# Antibody variants against a DUF448 domain-containing protein

The target was a DUF448 domain-containing protein from Syntrophomonadaceae.

Target sequence: MNMARMRKLPLRMCVGCREMKIKKELIRIVRSPDGQIVVDSTGKKAGRGAYICPDLQCFNKAVKSKSIHKALEHDIPAEVLAAIEAKIAGMNS

Starting antibody Fv, numbered sequentially along each chain: VH: DVQLVESGGGLVQPGGSRKLSCAASGFNFGESQMHWVRQAPEMGLEWVAYISNSGKTKYYGDTVKGRFTISRDNPKNTLFLQMTSLRSEDTAMYYCARGLIVNPGGYIVYDYWGQGTSVTVSS VL: NIMLTQSPSSLAVSAGERVTMSCKSTQSLLDEYDNENYLAWYQQKPGQSPKLLIYWASTRASGVPDRFTGSGSGTDFTLTINSVQPEDLAVYYCHQNYYFFTFGGGTKLEIK

In silico complex, binder last:
Amino acid sequence: MNMARMRKLPLRMCVGCREMKIKKELIRIVRSPDGQIVVDSTGKKAGRGAYICPDLQCFNKAVKSKSIHKALEHDIPAEVLAAIEAKIAGMNS
Amino acid sequence: DVQLVESGGGLVQPGGSRKLSCAASGFNFGESQMHWVRQAPEMGLEWVAYISNSGKTKYYGDTVKGRFTISRDNPKNTLFLQMTSLRSEDTAMYYCARGLIVNPGGYIVYDYWGQGTSVTVSS
Amino acid sequence: NIMLTQSPSSLAVSAGERVTMSCKSTQSLLDEYDNENYLAWYQQKPGQSPKLLIYWASTRASGVPDRFTGSGSGTDFTLTINSVQPEDLAVYYCHQNYYFFTFGGGTKLEIK
């Protein structure tokens, strides 16, 4: 019997809708220690993260309000925004 | 000036019901998550309930789940706690608190608290 | 659920003395990937509502004097008051929001 992972999973807030969700249900965008902004598919990249529901309404709201920029304290490159949108489309198709 | 004012406390019989209110001012209430936290006489603090800014998501402490309902009226800047099936162990000072997100990961601190309203459950 | 155990339950010291109090969690509060501890400290003076002192285990909230220092990581956390003042008479609570929301039982500080 594998008992290795009995810890509670953390809750995080979507910066679009501001609802608290289990971390793994959210898309994580991370600012790495070297200053790069990337979508973190693994949930394991070092750095402070911002979280968004895999939902275009949440993404569009976060972009319009600059919530990702505020959360990461950095402008978000257009290619990263495009990658997030593509990831949402792939997850909901 | 952020201000949170609780009301609706008082003496109630075991098994009874009571609805608490928290009037908010000085901040954008509709964009803030809100909590109820209680403190029994000469005891520590206990988290009671959470409600998201929109009111769509609600969480409850295990000791009150199924008996208490948190709600909000955003146009009126008011938070509520409907309490039912009250027990003597629900006797406490009840605080409303604003949850402030201090980082993008949903780390929450309680940066403003009301003065509390007292509920006494006694026969 | 995650439980927090605070020690001692109470203590009394003279003004100017250094005070240390402990908070221990049944589960690590460190998210290894964002490297943050989801622990805060609150101060509750007699007859008052709680007030935020420390968040992220070690960051002082705005307006909190330098004599208050938070430390620790993972499951073991400490609040230190380097030179206690008469106005520090209060109960001190740790709080976690790694998974839902839990307070410790409190440490009551009295000034002789």

All structures and binding outcomes described here were predicted by computation, and none was measured in an experiment.

## VH G106S

The G106S edit in CDR-H3 left predicted binding essentially unchanged, so the starting design remained the reference. VH Gly106 had only grazed target Met13 and Met20. Serine rested against target Arg12 and formed a hydrogen bond to the backbone of target Met13. A small polar side chain evidently fitted, but its new contacts brought no net benefit.

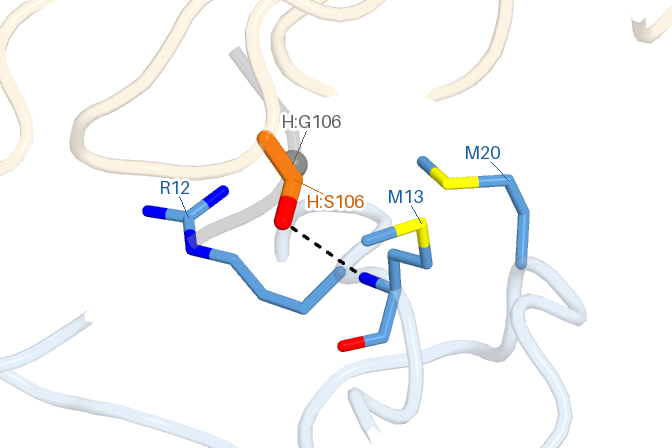
VH G106S beside target Arg12, Met13 and Met20, with the old side chain in gray, the new one in orange and target residues in blue. The close-ups each come from a single predicted structure, whose polar contacts are dashed; a bond that most other predictions lack is treated as absent in the text.

## VH G105S

Serine at the neighboring position, G105S, also made no appreciable difference to the modelled interaction and was not retained. The backbone of VH Gly105 had hydrogen-bonded to target Arg12, whereas that of Ser105 paired with the backbone of target Met13. VL Tyr33 also came to lie against target Arg28. Trading one main-chain bond for another may have been a roughly even exchange.

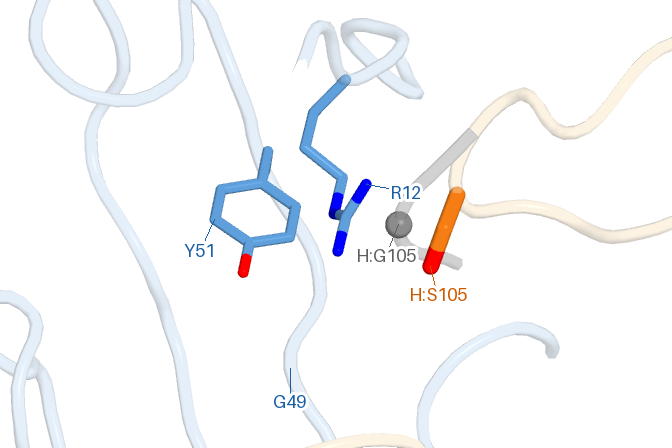
VH G105S with target Arg12, Gly49 and Tyr51.

## VH S52T/K56H

The CDR-H2 variant S52T/K56H was a poorer predicted binder than the reference and was set aside. VH Ser52 had hydrogen-bonded to target Glu19, while VH Lys56 lay at the fringe of the same residue. The variant could not be placed reliably on the target. Threonine adds a methyl group beside the hydroxyl, and histidine is shorter than lysine and mostly uncharged. Either might have disturbed the surroundings of the glutamate, but their effects could not be separated.

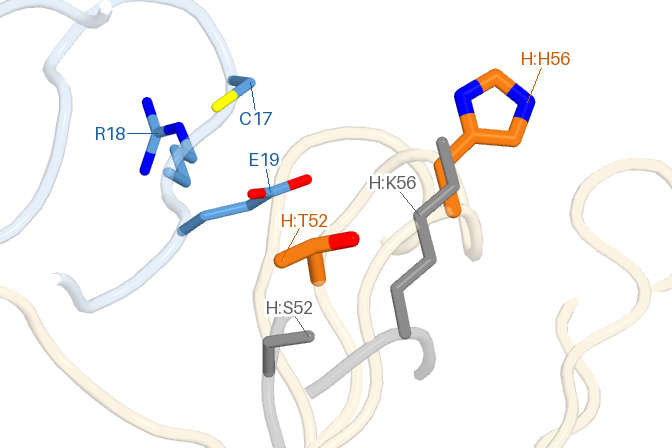
VH S52T/K56H with target Cys17, Arg18 and Glu19.

## VH S52D

A predicted loss followed S52D, and the edit was dropped. With no dependable model of the complex, the explanation rested on chemistry. The VH Ser52 hydroxyl could donate a hydrogen bond to target Glu19, whereas aspartate would lack that donor and bring a second negative charge close to the carboxylate.

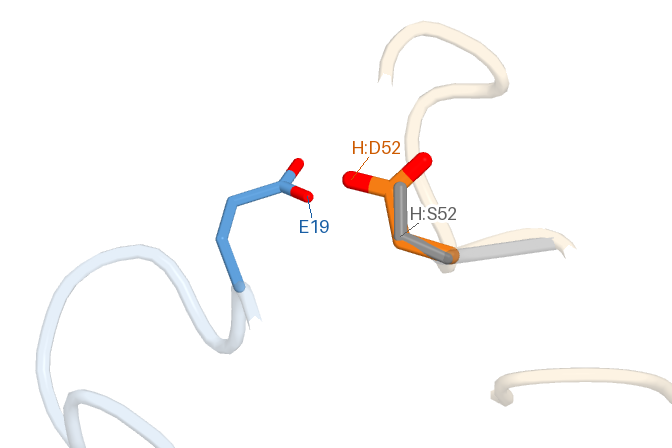
VH S52D laid onto the pose of the earlier design, with target Glu19.

## VH N53L

With N53L, the modelled interaction got weaker, so the reference kept its asparagine. VH Asn53 had made only glancing contact with target Cys17, Arg18 and Glu19, and the variant's binding geometry was uncertain. Such light contacts did not account for the loss. Leucine may have suited these largely polar surroundings badly, or asparagine may have helped to shape CDR-H2.

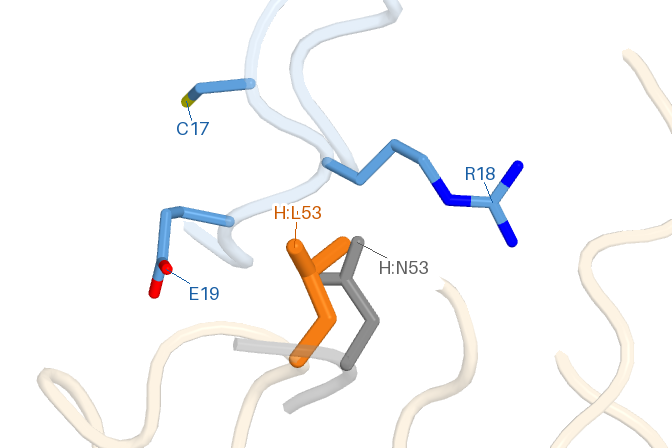
VH N53L with target Cys17, Arg18 and Glu19.

## VL Y98D

The CDR-L3 edit Y98D gave a poorer predicted binder and was discarded. VL Tyr98 had hydrogen-bonded to target Arg7 and lain against target Pro10, while the aspartate variant had no trustworthy bound arrangement. An acid might seem a natural partner for this basic stretch of the target, but aspartate probably could not replace the reach of tyrosine or the broad ring surface it offered to the proline.

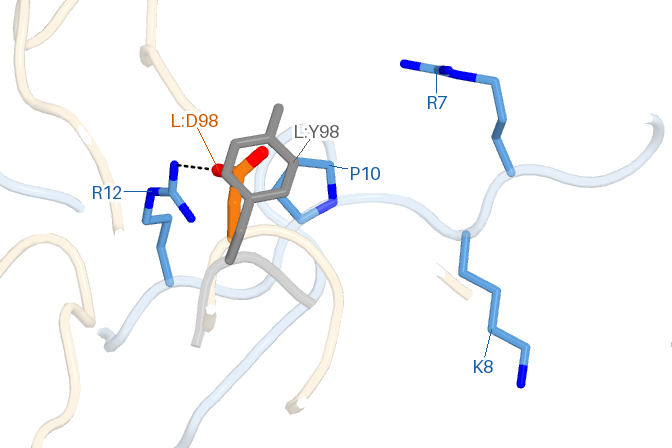
VL Y98D with target Arg7, Lys8, Pro10 and Arg12.

## VL Y38I

Predicted binding held level with Y38I in CDR-L1, and the reference stayed as it was. VL Tyr38 had both leaned on target Arg12 and hydrogen-bonded to it, whereas isoleucine made no persistent contact with the target. The backbone of VH Gly105 also lost its bond to that arginine, while the backbone of VH Thr57 gained one to target Glu19. The tyrosine therefore appeared dispensable, perhaps because nearby VL aspartates could also engage the arginine.

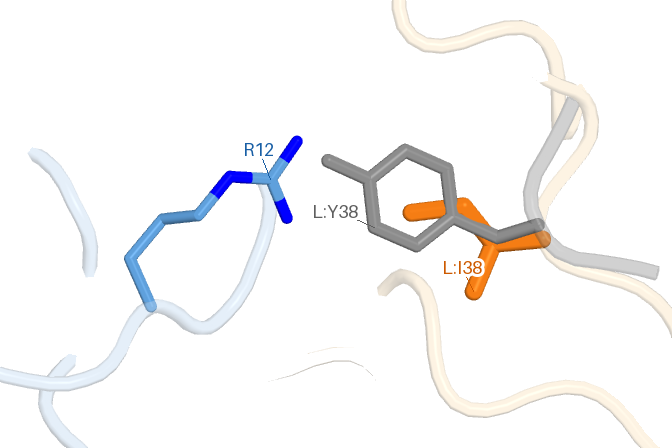
VL Y38I with target Arg12.

## VH G106M

G106M brought a predicted loss and was not kept. VH Gly106 had sat at the edge of target Met13 and Met20, which might have looked like good partners for another methionine, yet no convincing complex emerged. Since serine had been tolerated here, the likely limit was room for a long side chain.

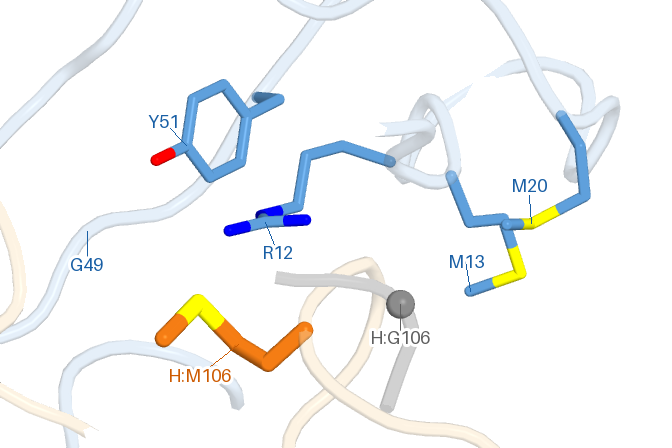
VH G106M with target Arg12, Met13, Met20, Gly49 and Tyr51.

## VH S52V

The S52V variant was a much poorer predicted binder and was rejected. Its position on the target was unresolved, but valine has no hydroxyl to reproduce the bond from VH Ser52 to target Glu19, and would present a branched hydrocarbon to a charged group. Together with the aspartate and threonine variants, this suggested a need for a small, unbranched hydrogen-bond donor, although threonine had been tested only alongside another edit.

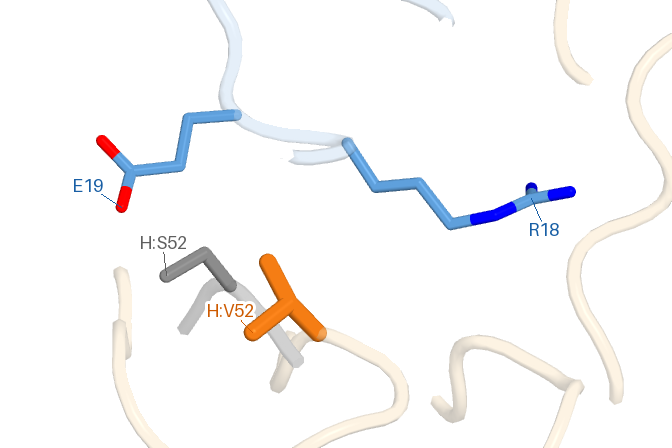
VH S52V with target Arg18 and Glu19.

## VH K56R

The modelled interaction got stronger with K56R, and this variant became the reference. VH Lys56 had just brushed target Glu19, and arginine made similarly faint contact with target Cys17 and Glu19. Meanwhile, the VH Gly105 backbone lost its hydrogen bond to target Arg12. These contacts did not explain the gain, though arginine's longer reach and broad charged group may have complemented the glutamate better.

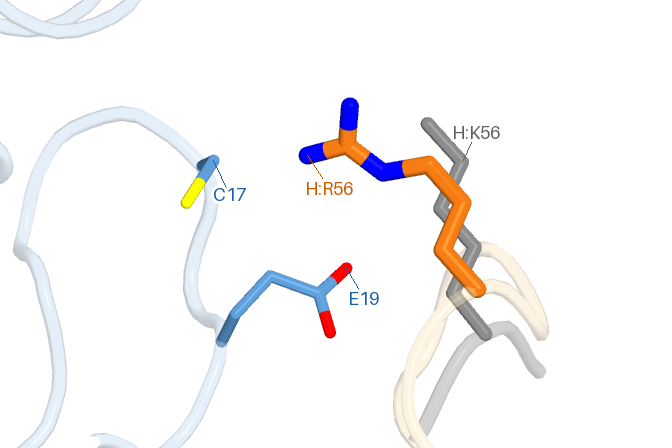
VH K56R with target Cys17 and Glu19.

## VH P104H

P104H in CDR-H3 produced a poorer predicted binder than the Arg56 reference and was left behind. VH Pro104 had nestled against Ala71 in a target helix, whereas the histidine variant could not be positioned with confidence. Proline offers a compact nonpolar surface and restrains the backbone, and a larger, polar ring may have compromised both roles.

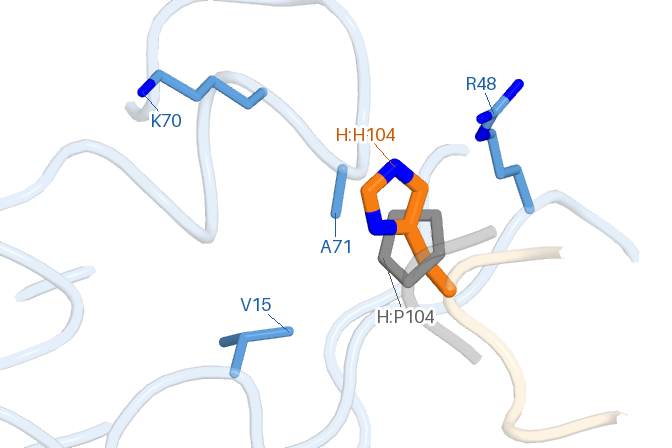
VH P104H with target Val15, Arg48, Lys70 and Ala71.

## VL D31W/Y38S

The CDR-L1 pair D31W/Y38S yielded a predicted gain, and both edits joined K56R in the reference. VL Asp31 had formed salt bridges with target Arg12 and Lys23. Tryptophan instead spread across target Arg7, Leu9, Pro10 and Lys23. VL Ser38 gave up the tyrosine's contacts with target Arg12 and found no lasting replacement.

Neighboring contacts shifted too. VL Glu32 gained a salt bridge to target Arg7, and the VL Tyr33 backbone exchanged its bond to target Gly47 for one to target Arg28. VL Tyr98 switched its hydrogen bond from target Arg7 to the backbone of target Lys8.

A large aromatic ring plausibly suited this patch, since arginine and lysine have long hydrocarbon stems that can pack alongside leucine and proline. Neither edit was tested alone, however, so the gain belonged to the pair.

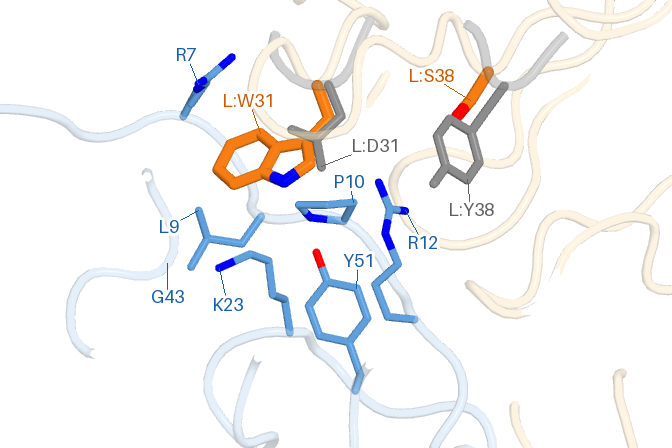
VL D31W/Y38S with target Arg7, Leu9, Pro10, Arg12 and Lys23.

## VL F101Y

F101Y in CDR-L3 made a better predicted binder and was carried forward. VL Phe101 had rested on target Leu11, whereas tyrosine only skimmed target Met20, and VH Ile108 lost its packing against that methionine. The contacts offered no explanation for the improvement. An indirect effect of the added hydroxyl on loop arrangement was possible but unproven.

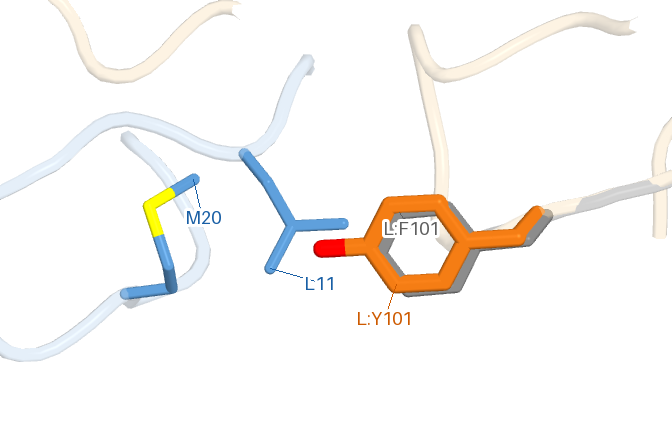
VL F101Y with target Leu11 and Met20.

## VH G105M

A further predicted gain came with G105M, which entered the reference. By this stage, the VH Gly105 backbone was hydrogen-bonded to the backbone of target Met13. Methionine preserved that bond and added packing against target Arg12 and Tyr51. Its flexible, nonpolar side chain probably covered surface beyond the reach of glycine or of serine, which had been neutral in an earlier background.

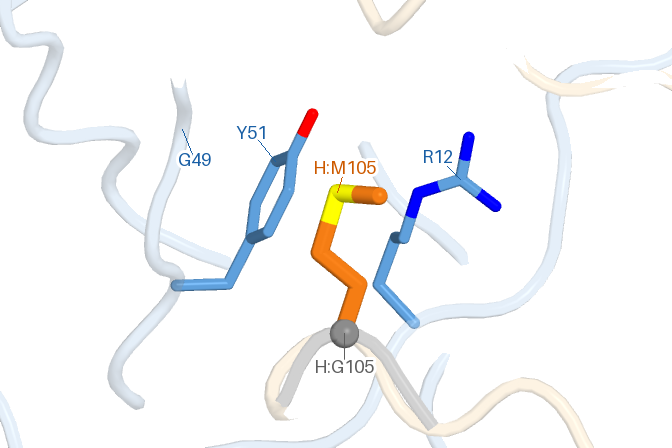
VH G105M with target Arg12, Gly49 and Tyr51.

## VH P104H in the Met105 background

When P104H was tried on the updated reference, the modelled interaction again got weaker, and proline was retained. Like VH Pro104, histidine lay against target Ala71, and it added hydrogen bonds to target Arg48 and the backbone of target Gly49. VL Tyr33 gained contact with target Ala46, and VH Ser52 and Arg56 settled against target Glu19. However, VH Ser52 lost its hydrogen bond to that glutamate, and VL Trp31 drew away from target Arg7 and Leu9. The local additions seemed to come at a greater cost elsewhere, consistent with proline helping to hold the loop and the wider interface in register.

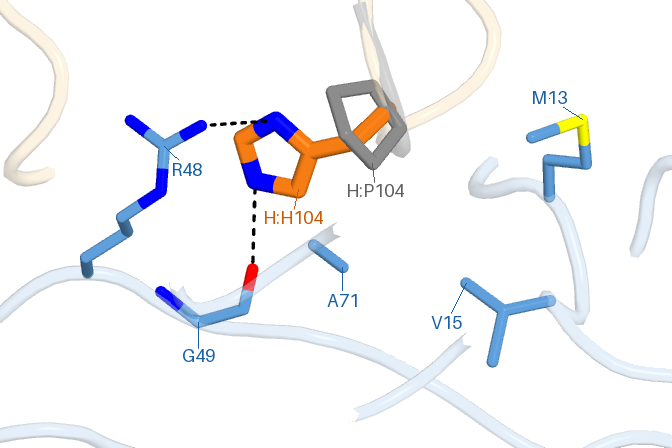
VH P104H with target Met13, Val15, Arg48, Gly49 and Ala71.

## The resulting design

The best design combined VH K56R/G105M with VL D31W/Y38S/F101Y. It was a far better predicted binder than the starting antibody, and its interface was modelled with confidence.

Final sequences: VH: DVQLVESGGGLVQPGGSRKLSCAASGFNFGESQMHWVRQAPEMGLEWVAYISNSGRTKYYGDTVKGRFTISRDNPKNTLFLQMTSLRSEDTAMYYCARGLIVNPMGYIVYDYWGQGTSVTVSS VL: NIMLTQSPSSLAVSAGERVTMSCKSTQSLLWEYDNENSLAWYQQKPGQSPKLLIYWASTRASGVPDRFTGSGSGTDFTLTINSVQPEDLAVYYCHQNYYFYTFGGGTKLEIK

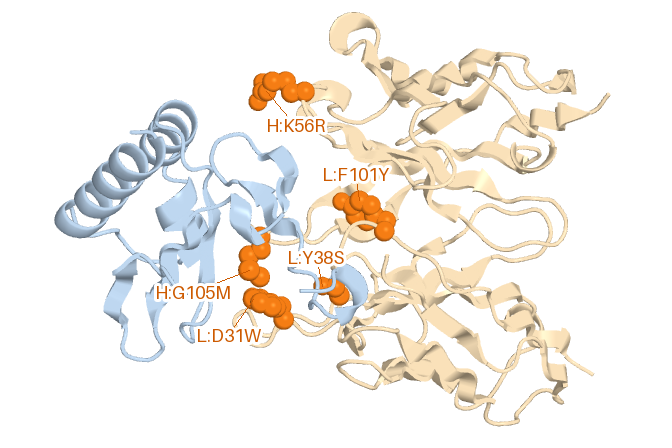
The whole final complex, with the target in pale blue, the binder in pale orange and side chains that differ from the start as orange spheres.

## What the predictions favored at this target

Around target Glu19, the predictions favored hydrogen-bond donors and positive charge. VH Ser52, Ser54 and Thr57 bonded to it, and VH Arg56 formed a salt bridge with it in the final model. Nearby, VH Tyr50 and Tyr59 lay against target Met20 and bonded to its backbone.

The target stretch from Arg7 to Leu11 was met largely by aromatic rings: VL Trp31, introduced together with Ser38, and VL Tyr98, Tyr99 and Phe100. Acidic residues supplemented them, with VL Glu32 pairing with target Arg7, VL Asp34 with target Arg12 and Arg28, and VL Glu36 with target Arg12. Tyrosine was preferred to phenylalanine at VL 101 for reasons that remained unclear.

In CDR-H3, the predictions favored proline at VH 104 against target Ala71, methionine at VH 105 against target Arg12 and Tyr51, and a small residue at VH 106. They argued against acidic or branched residues at VH 52, leucine at VH 53, histidine at VH 104, methionine at VH 106 and aspartate at VL 98. New hydrogen bonds alone were an unreliable guide to predicted gains, especially when established contacts were lost elsewhere.